Designing a nanobody against ribosomal protein L7Ae

How do you cover a surface where oily side chains lie among charged and polar ones? This site on ribosomal protein L7Ae from Eubacterium mixes isoleucines and valines with aspartates, glutamates and lysines, spread across helices, a strand and several loops. A binder has to shield the nonpolar groups from water without leaving the polar ones stranded.

The target sequence is: MNSNISFLGIITKAGKVVSGDESVLDTIRSGKAKLVLVASDASDNTIKKYTDKCSYYKVDIKVVSTKEELGMLTGTSIRAVVAIVDENMANTLKSKIEKV

The starting nanobody is: QVQLQESGGGLVQAGGSLRLSCTYSGQKSRILEMGWFRQAPGKERETVATIFMLTGPTQYADAVKGRFTISRDNAKDTVYLEMNSLKPEDTAVYYCASLGRGSPAGYFDNWGQGTQVTVSS

Computed backbone of the complex, before any changes:
């Protein structure tokens, strides 16, 4: 169990999370996205879309958590995808996710 | 559930090469990502390399870029880690792991038993 995903809640409170399909895509395309998270229970179309986009734009992406948990941590009910726009906080979260 | 079996570990001299294999079975269609992780004595487990099973992109730890390659063979239900230019610092137990669709744990939640890689100087 990776309790370190909870740091996303701190990033949200800092105002450094972008959520919503169109907003995240814009953030990826513009180079502002430093880390993208996609819920592991998102649809195949969603996972494919964001893994392809992040690969193309060379943005780090992790398939993690669930839509319910990502929603809770970003102040919504359910969220399939979010982007972190602060490089330091993104690197910190990535490090915490990668420690098992 | 998904079952993972690692193989290919062993003792090798610095500069040498090994290929690790991880065969997966069971509910294979639920696998979103596979990865290799390692844990050296006295250190935390760390990511080595991962591969997205739907789309193919790979990701590597900085310490292994250019030396290690993760790949897959869907016909054999196997993911590989090709390890070249091995260094004593690569000595660790290497684990194969998978991330399943809808995992409540939120990250890699299914792990193999591990295979020892020892690189002598």
């Amino acid at each position: 169990m990776n309790s370190n995903i909870s740091f996303l809640g701190i990033i949200t409170k800092a105002g450094k999370v972008v959520s919503g399909d169109e907003s995240v895509l814009d953030t990826i395309r513009s180079g502002k996205a430093k880390l993208v998270l996609v819920a592991s229970d998102a649809s195949d179309n969603t996972i494919k879309k964001y893994t392809d986009k992040c690969s193309y734009y060379k943005v780090d992406i992790k398939v993690v958590s669930t839509k319910e948990e990502l929603g809770m941590l970003t102040g919504t009910s359910i969220r399939a995808v979010v982007a972190i726009v602060d490089e330091n906080m993104a690197n910190t979260l990535k490090s915490k996710i990668e420690k098992v | 559930q998904v079952q993972l079996q690692e193989s290919g570990g062993g003792l090798v001299q610095a500069g040498g090469s090994l290929r690790l294999s991880c065969t997966y079975s069971g509910q294979k269609s639920r696998i979103l990502e596979m990865g290799w992780f390692r844990q050296a004595p006295g250190k935390e487990r760390e990511t080595v390399a991962t591969i997205f099973m739907l789309t193919g992109p790979t990701q590597y730890a900085d310490a292994v870029k250019g030396r290690f390659t993760i790949s897959r063979d869907n016909a054999k239900d196997t993911v590989y880690l090709e390890m070249n230019s091995l260094k004593p610092e690569d000595t660790a137990v290497y684990y194969c792991a998978s991330l399943g669709r809808g995992s409540p744990a939120g990250y890699f939640d299914n792990w193999g038993q591990g295979t020892q890689v020892t690189v002598s100087s």

All structures and outcomes here are computed, so experiments might tell a different story. Residues are numbered sequentially along each chain, not by an antibody scheme. Substitutions are always in the binder, and each variant is built on and compared with the template, the best design so far.

At the start, the binder's three variable loops all reach the site. Leu32 in CDR1 rests on target Ser40 and Ile47, CDR2 lies along the helix bearing target Thr51, and CDR3 hydrogen-bonds to target Ser40. The framework meets the target's end, from Glu98 to Val100.

Does Leu32Asn/Ala105Gly make a better binder, a worse one, or an equivalent? A far worse one is predicted, with no reliable bound arrangement. Asparagine puts a polar amide where leucine lay against target Ser40 and Ile47, while glycine removes a methyl group from a residue that only grazed target Asn2. Lost nonpolar contact is a plausible cause, but so is a more flexible CDR3, and the pair cannot separate them.

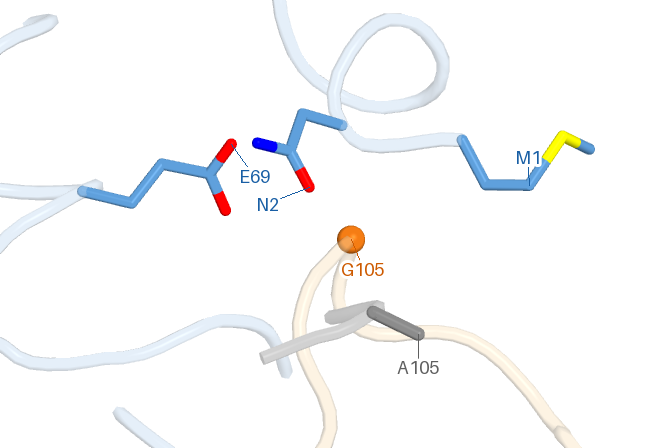
Ala105Gly is shown near target Met1, Asn2 and Glu69, with the old side chain gray, the new one orange and target residues blue. Only one of the repeated predictions is pictured each time, with dashes for its possible hydrogen bonds; a bond that most other predictions lack is treated as absent in the text.

Can you say whether the binder attaches better after Tyr107Leu? No, it is predicted to attach less well. The CDR3 tyrosine leans on target Val100, whereas the leucine variant cannot be placed with confidence. Leucine is also hydrophobic, so the result suggests that this position benefits from the reach or flat face of a ring.

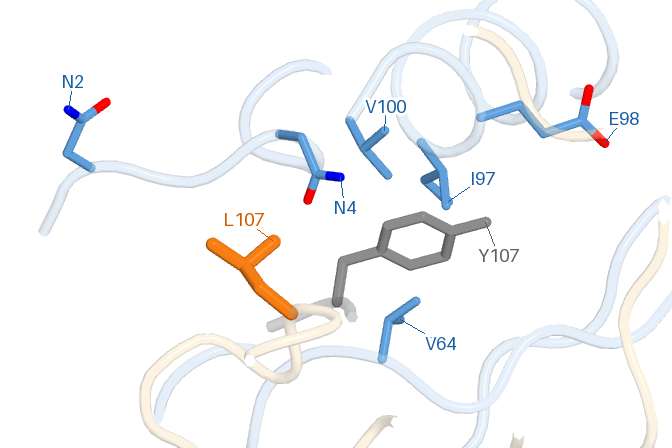
Tyr107Leu is shown with target Val64, Ile97, Glu98 and Val100.

Is binding lost with Leu54Tyr/Tyr107Pro? Yes, predicted binding declines sharply, and no dependable complex emerges. In CDR2, Leu54 fits against target Asp44 and Ile47, where a tyrosine may be too bulky. Proline removes the ring that met target Val100 and also restricts the CDR3 backbone. Either change could do the damage.

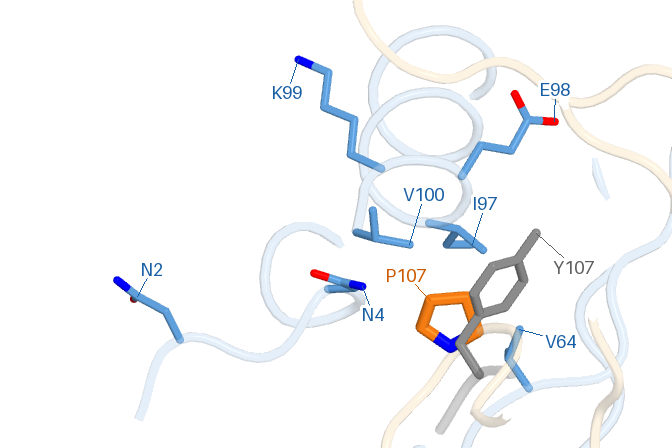
Tyr107Pro is shown near target Val64 and the stretch from Ile97 to Val100.

How would you rate Ser103Lys: better, worse or equivalent? Far worse, by prediction. Ser103 in CDR3 hydrogen-bonds to target Ser40 through its backbone, which lysine could in principle do too. The variant has no trustworthy bound structure, and the contacts do not explain why, though a long, charged side chain may be hard to accommodate here.

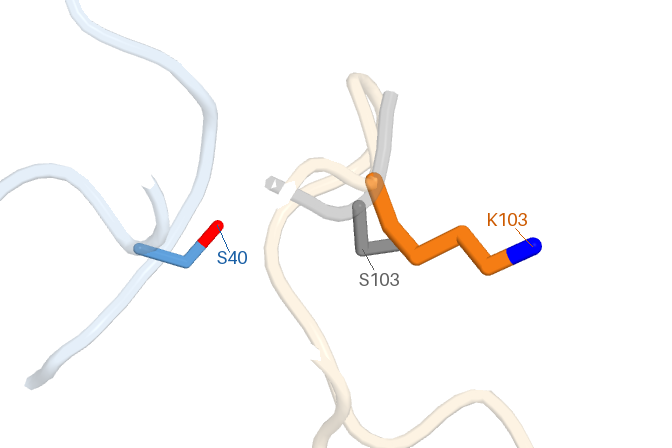
Ser103Lys is shown beside target Ser40.

Does the nanobody hold on better after Phe52Val? No, its predicted hold is much weaker, and its position on the target becomes uncertain. This CDR2 phenylalanine spans target Thr51 on the helix and Ile61 and Val63 on the strand. Valine keeps the oily character but is probably too short to bridge the two.

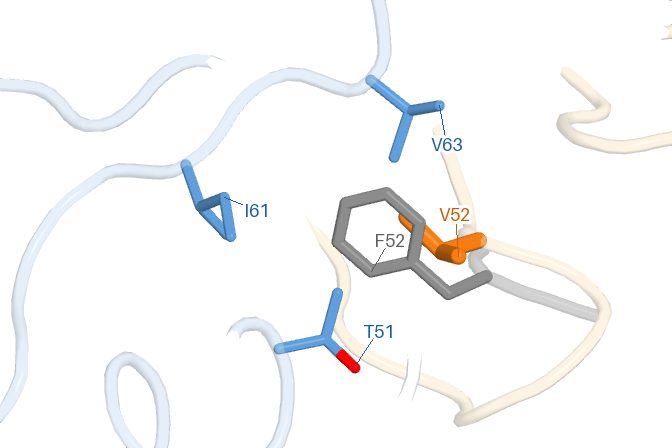
Phe52Val is shown with target Thr51, Ile61 and Val63.

Does Leu32Gln cost any binding? Yes, computed binding falls steeply, leaving no clear docking arrangement. This time the CDR1 change stands alone, so the loss belongs to position 32. The patch formed by target Ser40 and Ile47 appears to prefer a hydrocarbon to an amide, which must give up bonds with water to be buried.

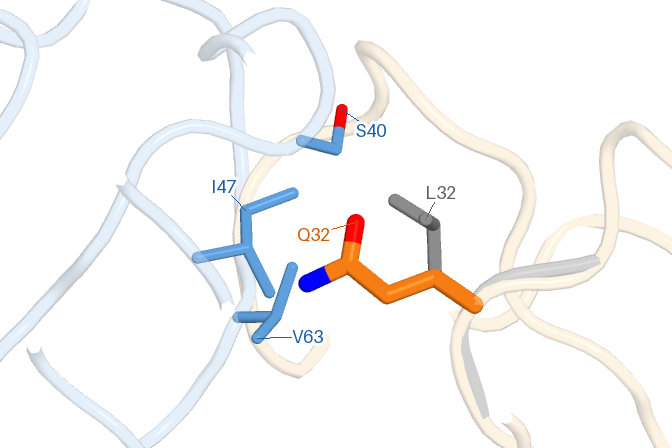
Leu32Gln is overlaid on the template's pose beside target Ser40, Ile47 and Val63.

Is Leu54Tyr/Arg101Asp an improvement, a setback or neither? It is a large predicted setback, without a reliable complex. Arg101 in CDR3 forms a salt bridge with target Asp44 and a hydrogen bond to the backbone of target Ala42. Aspartate would set one negative charge against another. That is a likely penalty, but tyrosine again replaces the leucine lying on target Asp44 and Ile47, so the blame cannot be assigned.

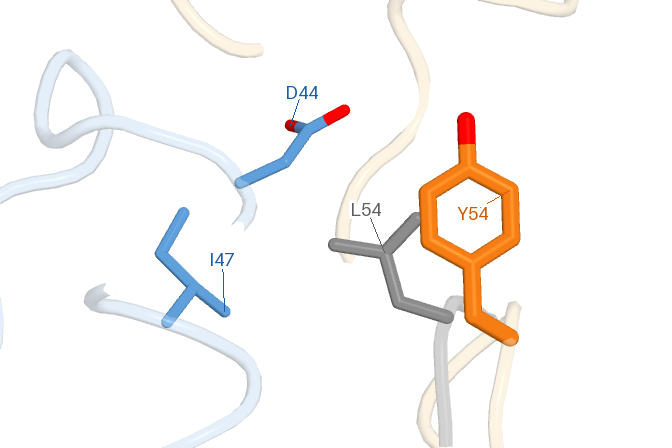
Leu54Tyr is overlaid on the template's pose next to target Asp44 and Ile47.

Would you expect tighter attachment after Tyr107Trp? Yes, the predicted attachment is far better. Where tyrosine rested on target Val100, tryptophan also reaches target Lys62, Val64, Ile97 and Glu98. Its broad double ring seems to join the strand and the final helix into one contact surface, covering both nonpolar residues and, plausibly, the carbon stems of charged ones. The gain comes even though framework Arg45 loses touch with target Val100. This variant becomes the template.

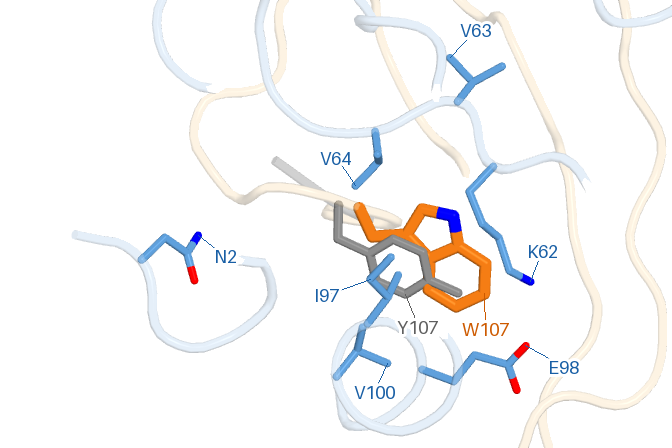
Tyr107Trp is shown among target Lys62, Val64, Ile97, Glu98 and Val100.

Does binding suffer with Leu32Ile/Pro57Leu? Yes, it is predicted to decline. Binder Ile32 keeps the old contacts and adds target Val63, while Leu57 in CDR2 keeps target Ser55 and adds Thr51. Other contacts appear too, but binder Gly102 and Ser103 each lose a backbone hydrogen bond to target Ser40, and binder Thr55 leaves target Asp52. Extra packing may be a poor trade when it disturbs the fit elsewhere.

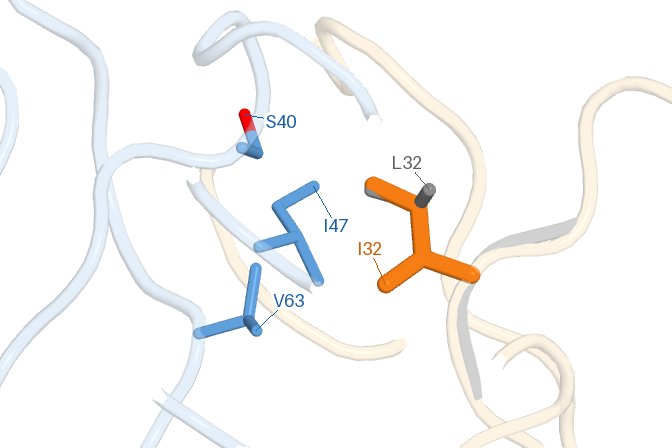
Leu32Ile is shown with target Ser40, Ile47 and Val63.

Where does Leu99Glu/Gly106Ser fall: better, worse or level? It is computed to be far worse, and its placement is unresolved. In CDR3, Leu99 covers target Val63, and Gly106 makes a backbone-to-backbone hydrogen bond with target Ser65. Pressing a carboxylate against valine is probably costly, although serine could also distort the loop.

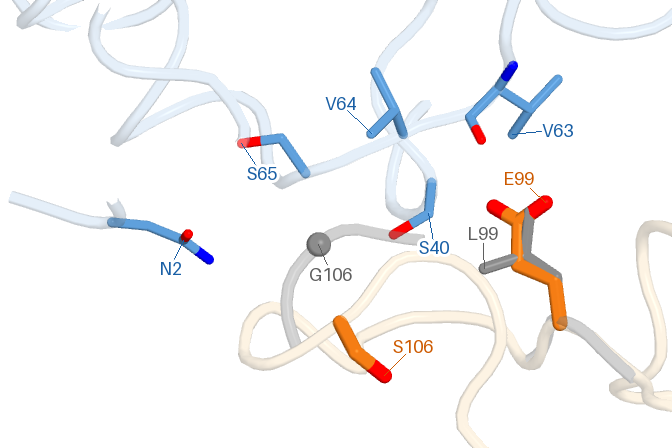
Leu99Glu/Gly106Ser is overlaid on the template's pose near target Ser40, Val63, Val64 and Ser65.

Can you tell whether Thr55Glu helps the binder attach? No, modelled attachment is much poorer, with no convincing bound structure. The CDR2 threonine hydrogen-bonds to target Thr51 and nestles against target Lys48 and Asp52. The lysine might look like a partner for glutamate, but the aspartate could repel it, and the longer side chain lacks threonine's hydroxyl.

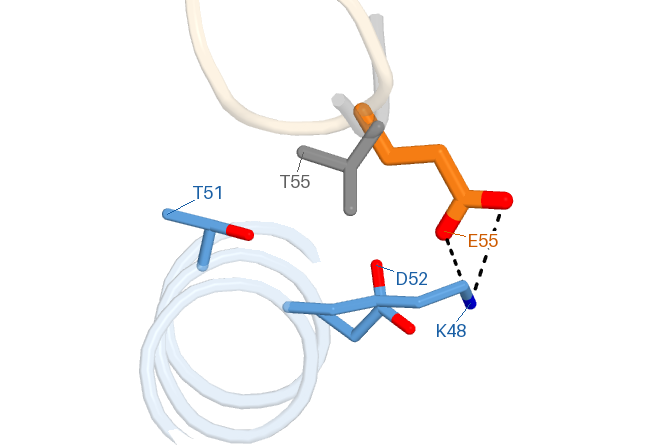
Thr55Glu is shown with target Lys48, Thr51 and Asp52.

Is binding given up with Thr55Lys/Gly106Trp? Yes, the prediction is weaker binding. Tryptophan spreads over target Ile5, Leu37, Val64, Leu70, Leu73 and Ile97, and hydrogen-bonds to target Ser65 and Glu69. Yet its binder neighbor Trp107 loses target Val64. Binder Lys55 still touches target Asp52 and has a backbone hydrogen bond with Thr51, but no longer meets target Lys48. The tryptophans may compete for room, or the lysine may cancel a gain.

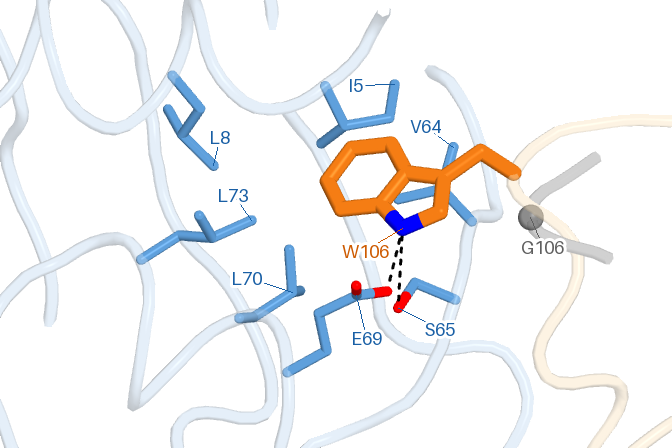
Gly106Trp is shown among target Ile5, Val64, Ser65, Glu69, Leu70 and Leu73.

What do you make of Gly100Arg/Gly106Ile: better binder, worse binder or equivalent? A better binder is predicted. Isoleucine preserves the backbone hydrogen bond with target Ser65 and adds nonpolar contact with target Ile5. Position 100 in CDR3 only brushes target Ser40, before and after, and binder Ser103 loses its bond to that residue. The contacts point to isoleucine as the likelier contributor, though neither change is tested alone. Both pass into the template.

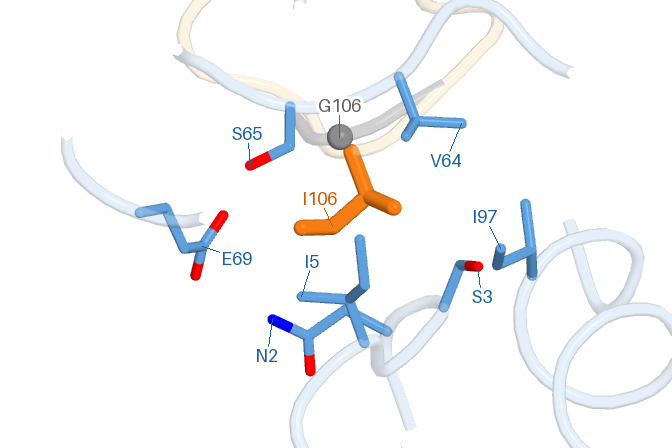
Gly106Ile is shown with target Ile5, Val64, Ser65 and Glu69.

Does the binder grip better after Glu33Arg/Arg101Leu? No, it is expected to grip far less well, and where it sits is unclear. Leucine cannot keep the salt bridge that binder Arg101 makes with target Asp44. Glu33 in CDR1 hardly reaches target Val63, but reversing its charge could also unsettle the interface. Both variants lacking Arg101 fare badly, which suggests that the bridge matters, although each carries a second substitution.

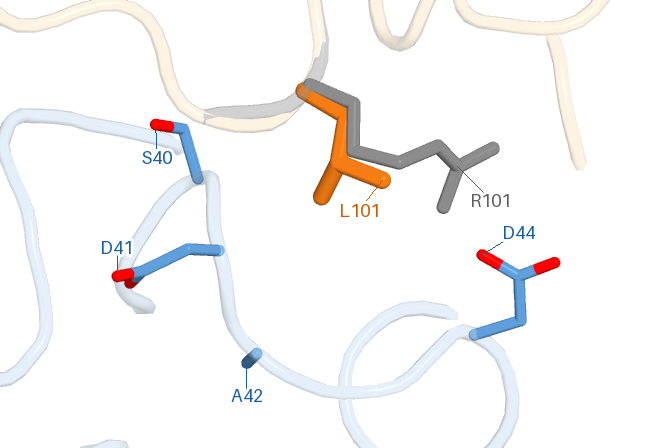
Arg101Leu is overlaid on the template's pose near target Ser40, Asp41, Ala42 and Asp44.

Does binding weaken with Ser103Ile? Yes, predicted binding drops. In the template, the serine only skims target Ser40, Ser65 and Thr66. Isoleucine restores the backbone bond to target Ser40, and binder Pro104 and Ala105 pick up target Thr66 and Asn2, respectively. However, binder Ile106 loses both target Ile5 and its bond with Ser65. The loop appears to shift, exchanging valuable contacts for lesser ones.

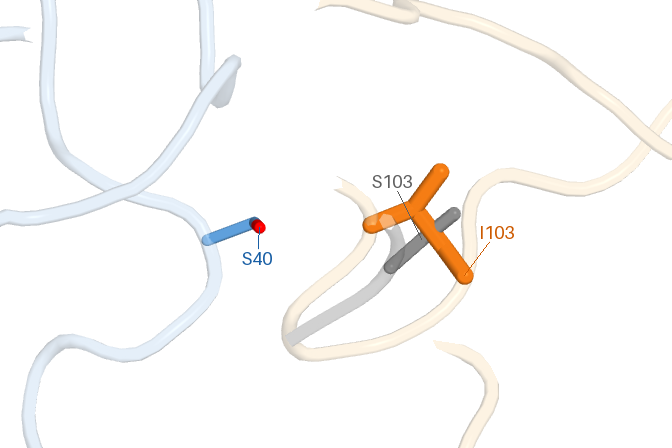
Ser103Ile is shown beside target Ser40.

How would you judge Gly102Arg/Ile106Phe: better, worse or the same? The computed result is far worse. In CDR3, Arg102 gains target Asp41 but keeps only part of glycine's hydrogen bonding to target Ser40. Phenylalanine retains the backbone bond with target Ser65 while leaving target Ile5 for Met1 and Asn2. Farther away, binder Leu54 loses target Ile47 and Lys48, and framework Thr47 loses its hydrogen bond to target Glu98. Added bulk at either position may tilt the whole binder.

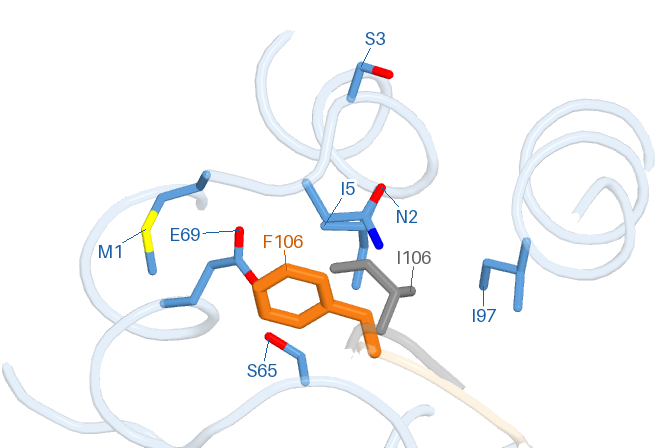
Ile106Phe is shown with target Met1, Asn2, Ile5 and Ser65.

Is the attachment better after Phe52Val/Trp107Tyr? No, it is predicted to be much worse, with no settled bound arrangement. Valine removes the ring spanning target Thr51, Ile61 and Val63, and tyrosine shrinks the one covering target Lys62, Val64, Ile97, Glu98 and Val100. Each was the much poorer residue in an earlier single comparison, so both probably contribute.

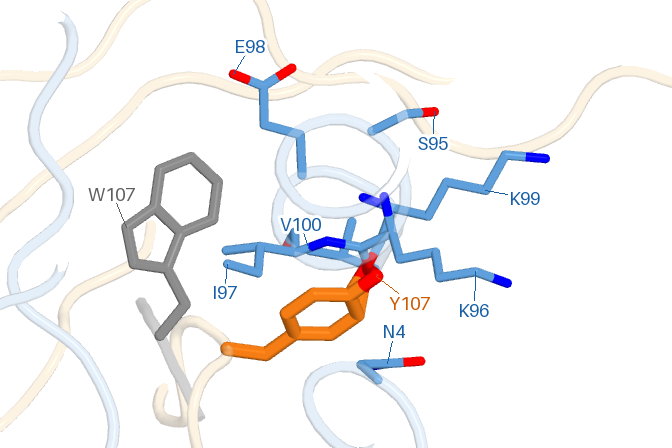
Trp107Tyr is shown near target Asn4 and the stretch from Ser95 to Val100.

Is any binding lost with Arg30Ser/Pro57Val? No, a gain is predicted. Position 30 in CDR1 has no lasting contact with the target as either arginine or serine, and Val57 rests on target Ser55 just as proline did. The contacts do not explain the improvement, though replacing proline might let CDR2 relax. Both substitutions are kept.

That variant is the best design overall. It carries Arg30Ser/Pro57Val/Gly100Arg/Gly106Ile/Tyr107Trp and is predicted to bind far better than the starting nanobody, with a confidently modelled interface.

Its sequence is: QVQLQESGGGLVQAGGSLRLSCTYSGQKSSILEMGWFRQAPGKERETVATIFMLTGVTQYADAVKGRFTISRDNAKDTVYLEMNSLKPEDTAVYYCASLRRGSPAIWFDNWGQGTQVTVSS

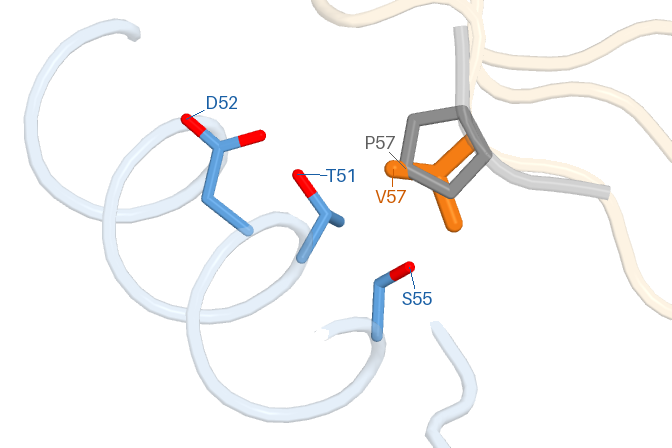
Pro57Val is shown with target Thr51, Asp52 and Ser55.



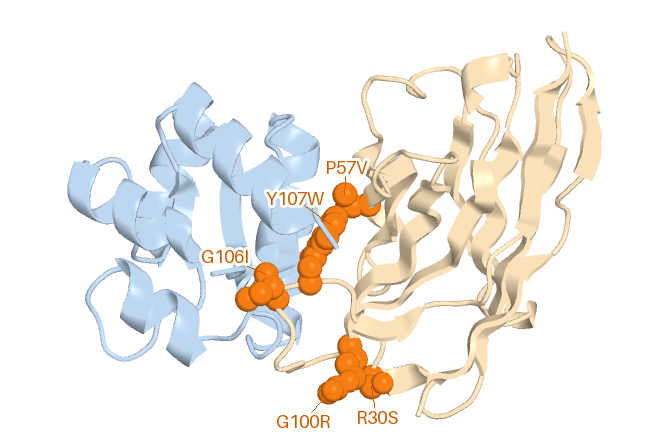
The whole final complex is shown with the target pale blue, the binder pale orange and the side chains that differ from the start as orange spheres.

What, then, does this target want from a binder? The predictions favor large aromatic side chains at two binder positions: Phe52 across target Thr51, Ile61 and Val63, and Trp107 between the target's strand and its final residues. Around them they favor aliphatic side chains, with Leu32 and Leu54 on target Ile47, Leu99 on target Val63 and Ile106 on target Ile5. The favored design also keeps its polar partners, pairing Arg101 with target Asp44, Thr55 with target Thr51, and the backbones of Gly102 and Ile106 with target Ser40 and Ser65.

The predictions disfavor shrinking either aromatic residue, an amide at position 32, glutamate at 55, and lysine or isoleucine at 103. Less certainly, because the substitutions came in pairs, they disfavor tyrosine at 54, glutamate at 99, losing Arg101, bulk at 102 and a large ring at 106. Added packing is most likely to help when it leaves the main existing contacts in place.